The starting design was a 113-residue nanobody (VHH), modelled against a Myb/SANT-like DNA-binding domain-containing protein from oysters (Ostreidae). It sat on the target mainly through CDR2, with support from CDR1, CDR3 and the framework. The structures and outcomes that follow were computed with a structural model, and however plausible, they remain untested by experiment.

Target sequence, possibly one domain of the protein: MDAKKQRKANFSDVEVEVLVDAVGTSYKVLYGKFSPCLTNNMKTITWESVTEKVNAVSLQCTRGVVEVKKKWQDMQYAVKKKEAQRKKNLTQTGGGPSQLPMLKPWEEKVC

Starting binder sequence: DVQLVESGGGLVQPGGSLRLSCAASESTVILPYMAWYRQGPGEQRELVAVIAKSGLTNYADSVKGRFTISRDNAKNMVYLLMSNLRPEDTAVYYCNRLRQRPWGQGTQVTVSS

This is the structural model for those sequences.
Amino acid sequence: MDAKKQRKANFSDVEVEVLVDAVGTSYKVLYGKFSPCLTNNMKTITWESVTEKVNAVSLQCTRGVVEVKKKWQDMQYAVKKKEAQRKKNLTQTGGGPSQLPMLKPWEEKVC
Amino acid sequence: DVQLVESGGGLVQPGGSLRLSCAASESTVILPYMAWYRQGPGEQRELVAVIAKSGLTNYADSVKGRFTISRDNAKNMVYLLMSNLRPEDTAVYYCNRLRQRPWGQGTQVTVSS
């Protein structure tokens, strides 16, 4: 249970899938280095576009840009933590098969 | 461009069932997201259900437990099974790639005694 008091519905699995796909499609703009051709305004407009795509499958509420960005950041943190633990377990002696849960398909795209 | 053709609508009694179909004209393209919308008389078009290529779904609260969206990726078909139909489900039903133009003609569902 999320202790935050946002009162909006949790992201559905479909909203998460759309978010991952949209960020992936726009990755170079969102995470590219700033330059004359890649500005902070372009990144902001692109997050608005990602948010519109998420809202196209939102059936319970309308998502804000800040909420979508935070969800993405939380997902990235969770996946990186999962991968760090899996990597730690794989360095154990013995070399046996991993017993850790595999990443969900969308989690693989986040990495 | 992919053309989407809705079918399966008709007149049904309250409590009845219908299965709507959505065929894509370019059968080799598996669309990542497909949705059913409906528009009642004098109302705005509303999203009813969505399905991803992965099979993940989401539903409007008004139809949860009564409607089931599904897809057959091999046939490039999307379906909406409507059960326990109510008069308020009366609408033209459209399938679409998440509000992208153009819309199809839709298929009329009428729930009346």

Residues are numbered sequentially along each chain, not by an antibody scheme. The binder covered a helical stretch of the target bearing D13, V14, E17 and V18, and a second patch where helical V57 leads into a loop carrying L59 and Q60. On the first, binder Y33 lay against E17 and V18 and hydrogen-bonded to nearby D21, S54 hydrogen-bonded to E17, and L56 touched D13. On the second, binder L47 covered V57 and L59, L98 met V57, and N58 rested on L59, while N58 and the backbone of Y59 hydrogen-bonded to Q60. Binder V50 bridged the patches, touching target V14 and V57.

The first design, S54D in CDR2, was inferior to the start by the score. Serine had hydrogen-bonded to target E17, whereas with aspartate the model could not place the binder reliably. Exchanging a hydroxyl donor for a carboxylate beside a glutamate probably turned an attraction into a repulsion.

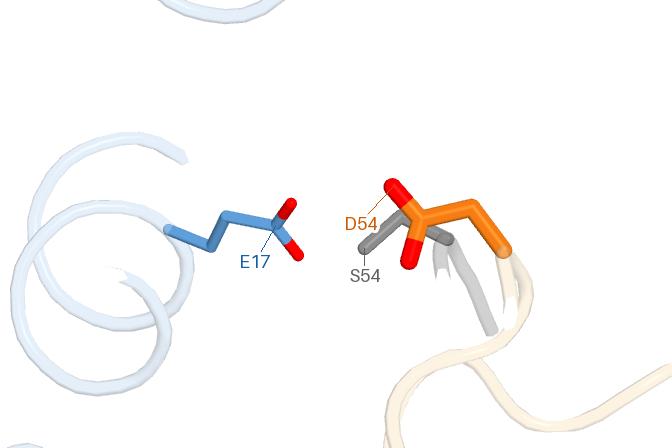
S54D beside target E17, with the old side chain in gray, the new one in orange and target residues in blue. Dashes in these pictures mark polar contacts in a single prediction; only those that persist from model to model count as bonds in the text.

Y33N, in CDR1, brought a predicted gain and became the running best. The tyrosine's packing on target E17 and V18 and its hydrogen bond to D21 gave way to an asparagine that only grazed E17 and V18. Fewer contacts do not by themselves explain an improvement, though the large ring may have been an awkward fit against the helix.

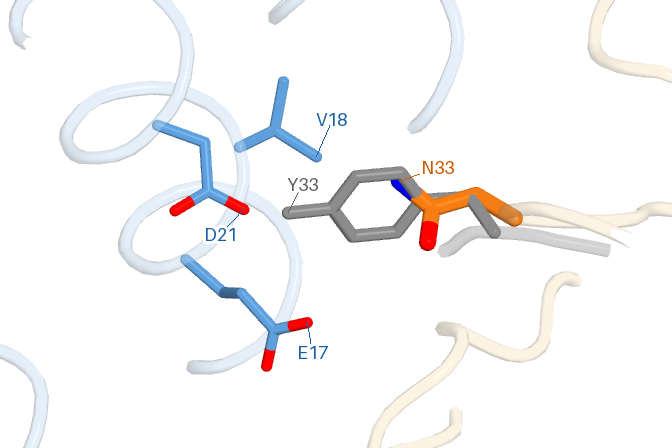
Y33N with target E17, V18 and D21.

The calculation disfavored N58D, a CDR2 replacement made on the Y33N design. Aspartate still rested on target L59 but lacked the asparagine's hydrogen bond to Q60, and the backbone bond from binder Y59 to Q60 also went. Binder A52 and the S54 backbone gained contacts with target E17, evidently without compensating. The neutral amide, which can both donate and accept hydrogen bonds, seemed better suited to this loop.

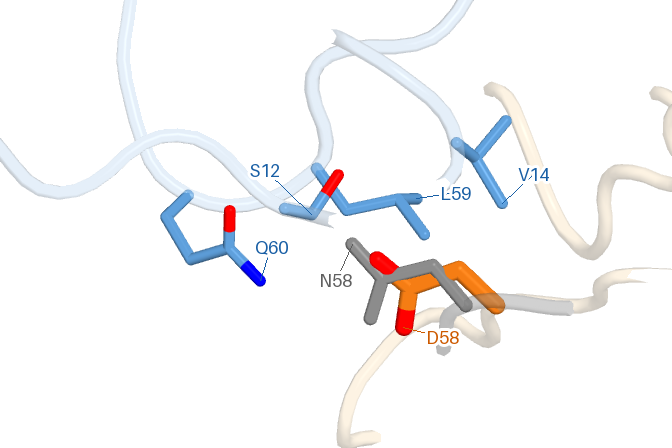
N58D with target S12, V14, L59 and Q60.

L98K, in CDR3, left the score about level and was not kept. Leucine had lain against target A56 and V57, while lysine merely brushed A56, and the Y59 backbone bond to target Q60 was lost. In exchange, binder R99 hydrogen-bonded to the backbone of target N55 and S58, and binder Q100 to target E52. The new polar contacts may have roughly offset the losses.

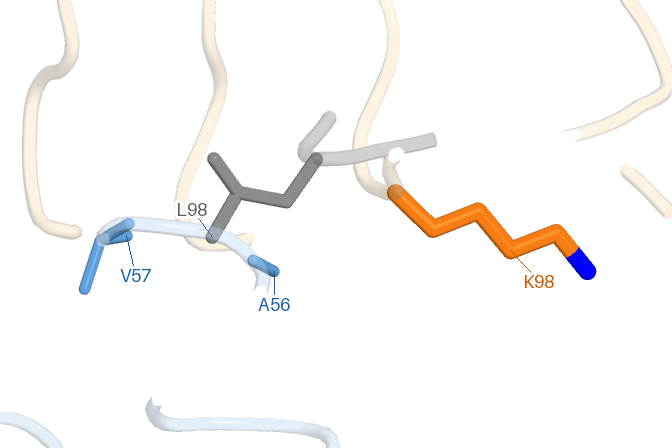
L98K with target A56 and V57.

With L56H, in CDR2, the design was inferior to the running best. Histidine touched target D13 as leucine had, and binder N33 picked up a hydrogen bond to target D21. These contacts gave no clear reason for the decline, although a rigid, polar ring may fit the helix surface less well than leucine.

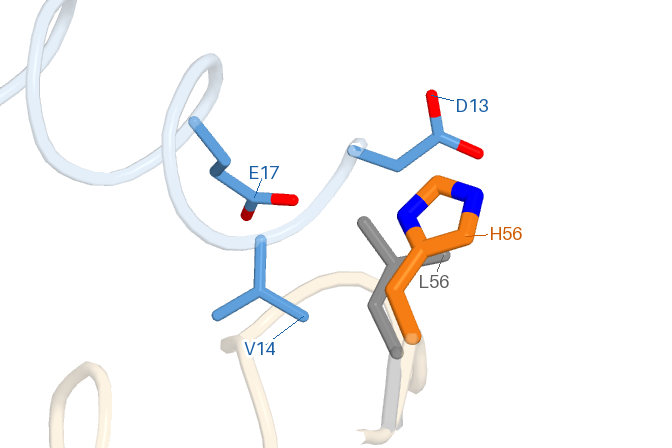
L56H with target D13, V14 and E17.

A52R, also in CDR2, produced a large predicted loss. Alanine had made only glancing contact with target V14 and E17, and the arginine design had no dependable binding mode. Although the nearby acids might seem to invite a positive charge, arginine was probably too long and polar for a space bordered by the target's valines.

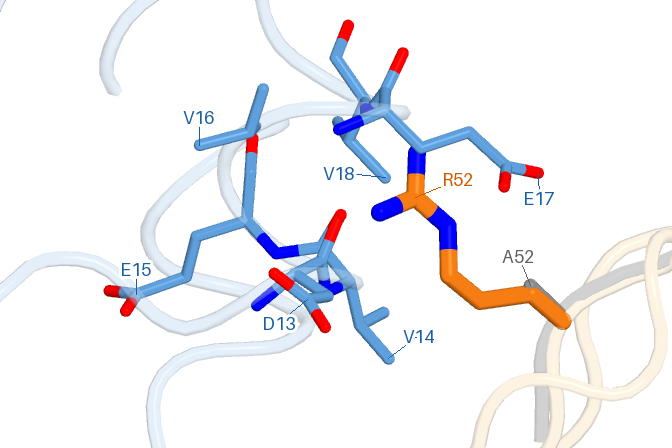
A52R laid onto the earlier design's pose, with target D13, V14, E15, V16, E17 and V18.

The CDR3 replacement Q100R was favored by the calculation, making Y33N/Q100R the running best. Neither glutamine nor arginine held a steady contact with the target, so the contacts did not account for the gain. A longer-range attraction to the target's acidic residues or an effect on the shape of CDR3 is possible, but neither was shown.

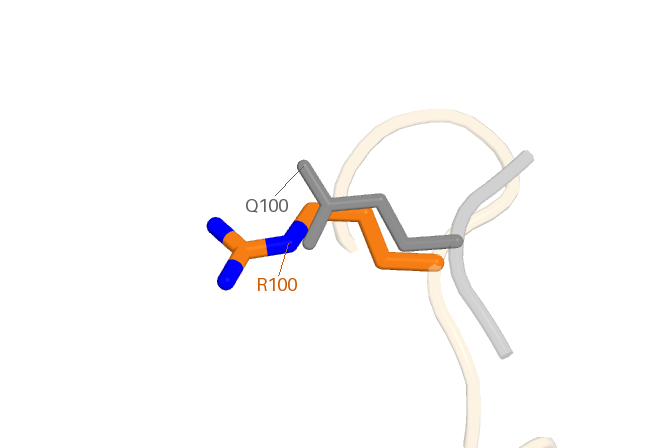
Q100R, with no target residue close enough to be drawn.

Y59I, in CDR2, came out as a predicted loss. Tyrosine had hydrogen-bonded to target Q60 through its backbone, but isoleucine only skimmed target L59 and Q60, and binder V50 lost its contact with L59. A side chain can matter even when the bond comes from the main chain, and the beta-branched isoleucine may have shifted this part of the binder.

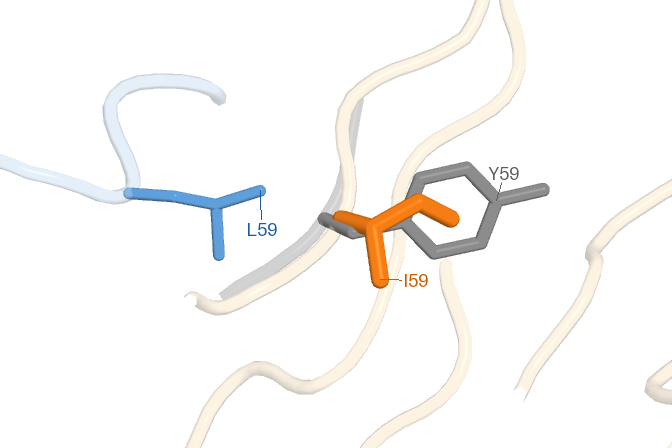
Y59I with target L59.

N33Q, in CDR1, was far inferior by the score. Where asparagine had scarcely reached target E17 and V18, glutamine pressed on V18 and hydrogen-bonded to D21. The binder's S54 backbone gained a bond to target E17, but V50 came off target L59 and L56 came off E17. Glutamine and the original tyrosine both reached V18 and D21, and both did worse than asparagine, suggesting that a longer side chain here disturbs how the rest of the binder sits.

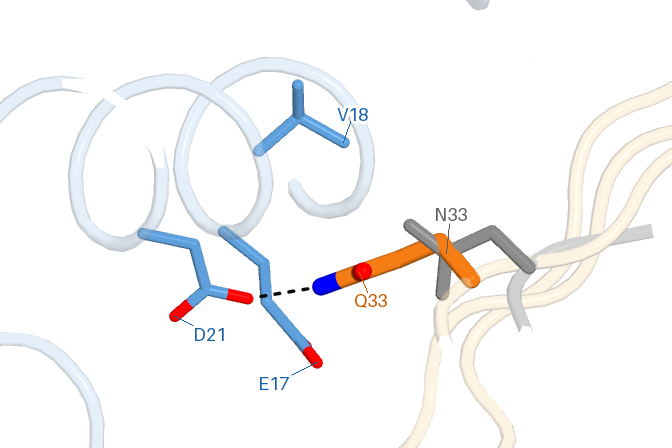
N33Q with target E17, V18 and D21.

The design carrying A52L, in CDR2, was superior by the score, and Y33N/A52L/Q100R became the running best. Alanine had by then only a faint contact with target E17, whereas leucine nestled against V14, E17 and V18. Binder N58 also gained contact with target V14 and framework D61 formed a hydrogen bond to target Q60, though V50 lost its contact with L59. Leucine apparently filled a hollow over the valines and the nonpolar stem of the glutamate, without arginine's length or charge.

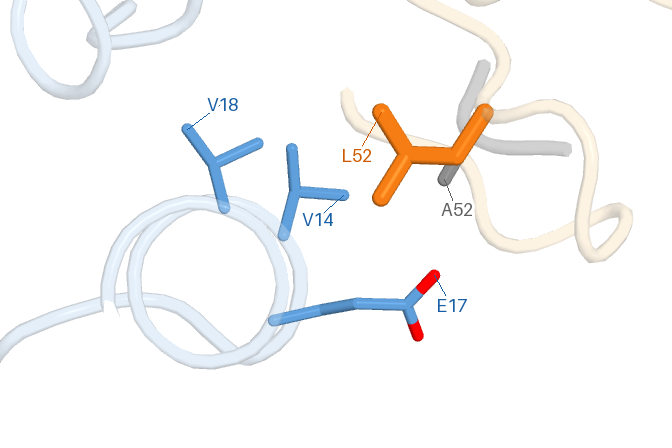
A52L with target V14, E17 and V18.

L56H, tried on this new background, was again disfavored. Leucine now spread over target D13, V14 and E17, and histidine traded all of that packing for a hydrogen bond to E17. Together with the earlier result, this suggested that the position benefits more from a nonpolar side chain lying along the helix than from a polar partner for its acids.

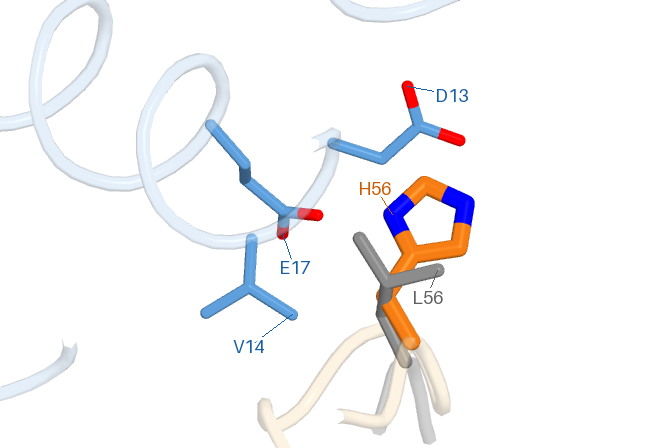
L56H in the leucine-52 background, with target D13, V14 and E17.

For L52G, in CDR2, the predicted loss was large. Leucine's packing on target V14, E17 and V18 dwindled to a slight touch on V14 and E17, and binder N58 lost V14. A new salt bridge between binder K53 and target D21 did not make up for it. Glycine presumably emptied the hollow and may also have loosened the loop. Across glycine, alanine, leucine and arginine, the medium-sized hydrophobic side chain fared best.

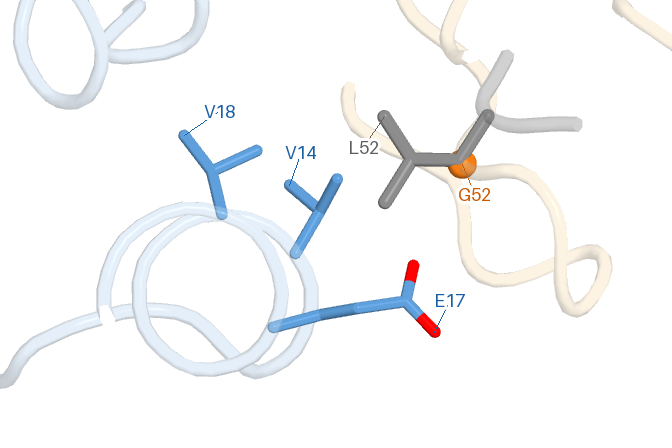
L52G with target V14, E17 and V18.

T28S, in CDR1, made no appreciable difference to the score, and threonine stayed. Neither residue contacted the target consistently, so a neutral result fitted the removal of a methyl group outside the interface.

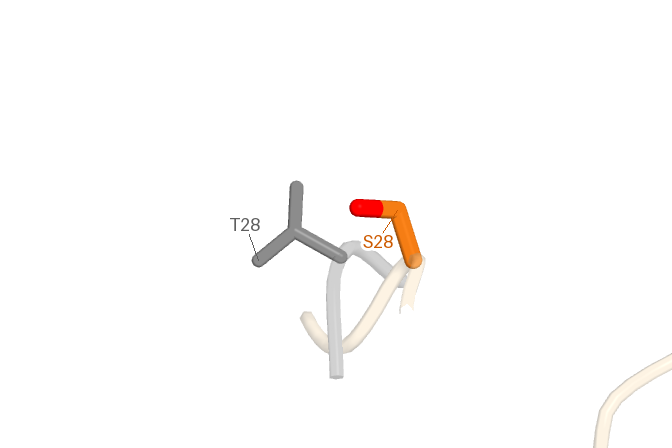
T28S, with no target residue near enough to be drawn.

The calculation strongly disfavored N58P, in CDR2. Asparagine had been lying against target V14 and L59, and with proline no trustworthy arrangement of the complex emerged. Proline lacks a backbone NH and restricts the chain's geometry, so it probably distorted the segment facing the target's loop.

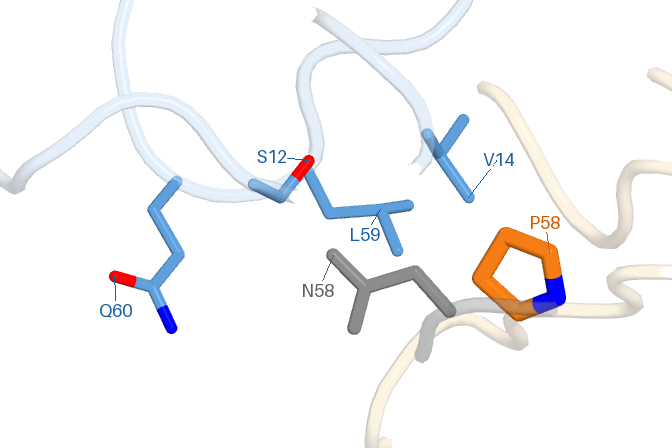
N58P with target S12, V14, L59 and Q60.

N58L, at the same CDR2 position, likewise gave a large predicted loss. Leucine kept the packing on target V14 and L59, yet the hydrogen bonds from the binder's Y59 backbone and D61 to target Q60 both disappeared. Nonpolar neighbors were thus not enough to justify a nonpolar replacement, perhaps because the compact amide helped keep Q60 aligned with its partners.

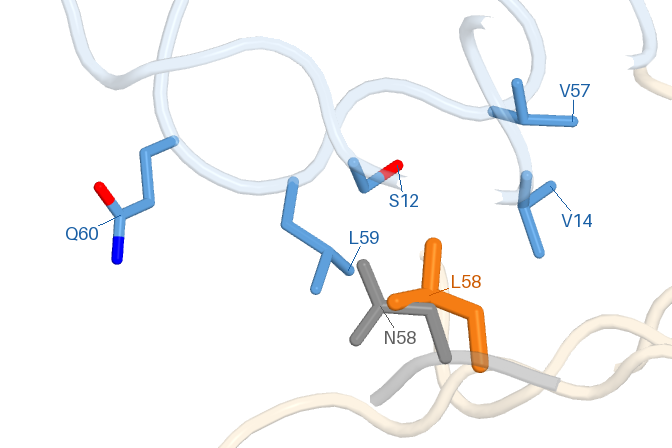
N58L with target S12, V14, V57, L59 and Q60.

N58R was far inferior to the running best. Where asparagine had spanned target V14 and L59, arginine lay on S12 and V14, and the Y59 backbone bond to target Q60 was lost. Aspartate, leucine and arginine at this CDR2 position had all cost that bond, pointing to a need for asparagine's particular size and polarity. The bond was unlikely to be the whole explanation, since L98K had lost it with little net effect.

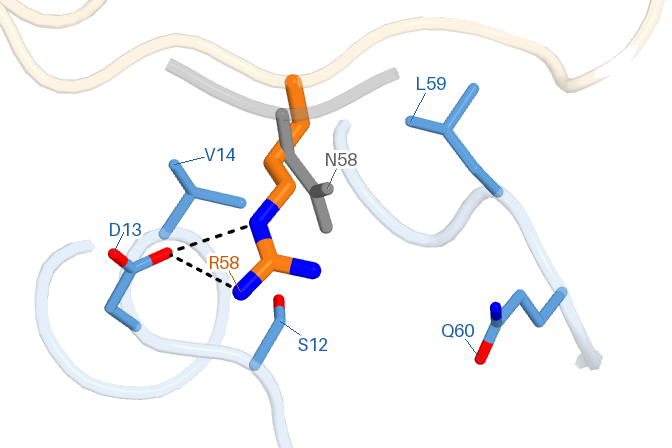
N58R with target S12, D13, V14, L59 and Q60.

The best design overall was Y33N/A52L/Q100R. It was far superior to the start by the score, although its predicted interface carried only moderate confidence.

Final binder sequence: DVQLVESGGGLVQPGGSLRLSCAASESTVILPNMAWYRQGPGEQRELVAVILKSGLTNYADSVKGRFTISRDNAKNMVYLLMSNLRPEDTAVYYCNRLRRRPWGQGTQVTVSS

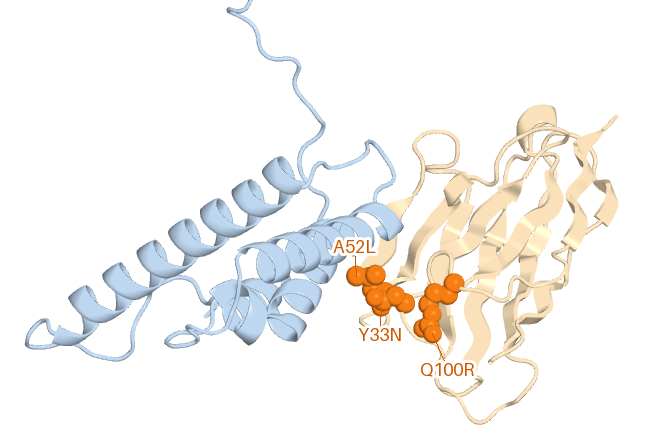
The whole final complex, with the target in pale blue, the binder in pale orange and the side chains that differ from the start as orange spheres.

For this target, the predictions favored an interface led by CDR2, with nonpolar cover on the helix and polar contacts at E17 and Q60. Binder L52 lay over target V14, E17 and V18, binder L56 lay over D13, V14 and E17, and the small hydroxyl-bearing S54 hydrogen-bonded to E17. At the second patch, the preferred binder residues were the neutral amide N58, against target V14 and L59, and Y59, whose backbone joined D61 in bonding to Q60. The binder's hydrophobic L47, V50 and L98 covered target V57, although L47, V50 and D61 were never varied and position 98 tolerated lysine. A short asparagine was favored at binder position 33, as was arginine at 100, for reasons the contacts left open.

The calculation argued against a carboxylate at binder position 54, arginine or a very small side chain at 52, histidine at 56, isoleucine at 59, longer side chains at 33, and every replacement tried at 58. It gave no sign of rewarding bonds to target D21, and favored close packing on the helix with the Q60 contacts left intact.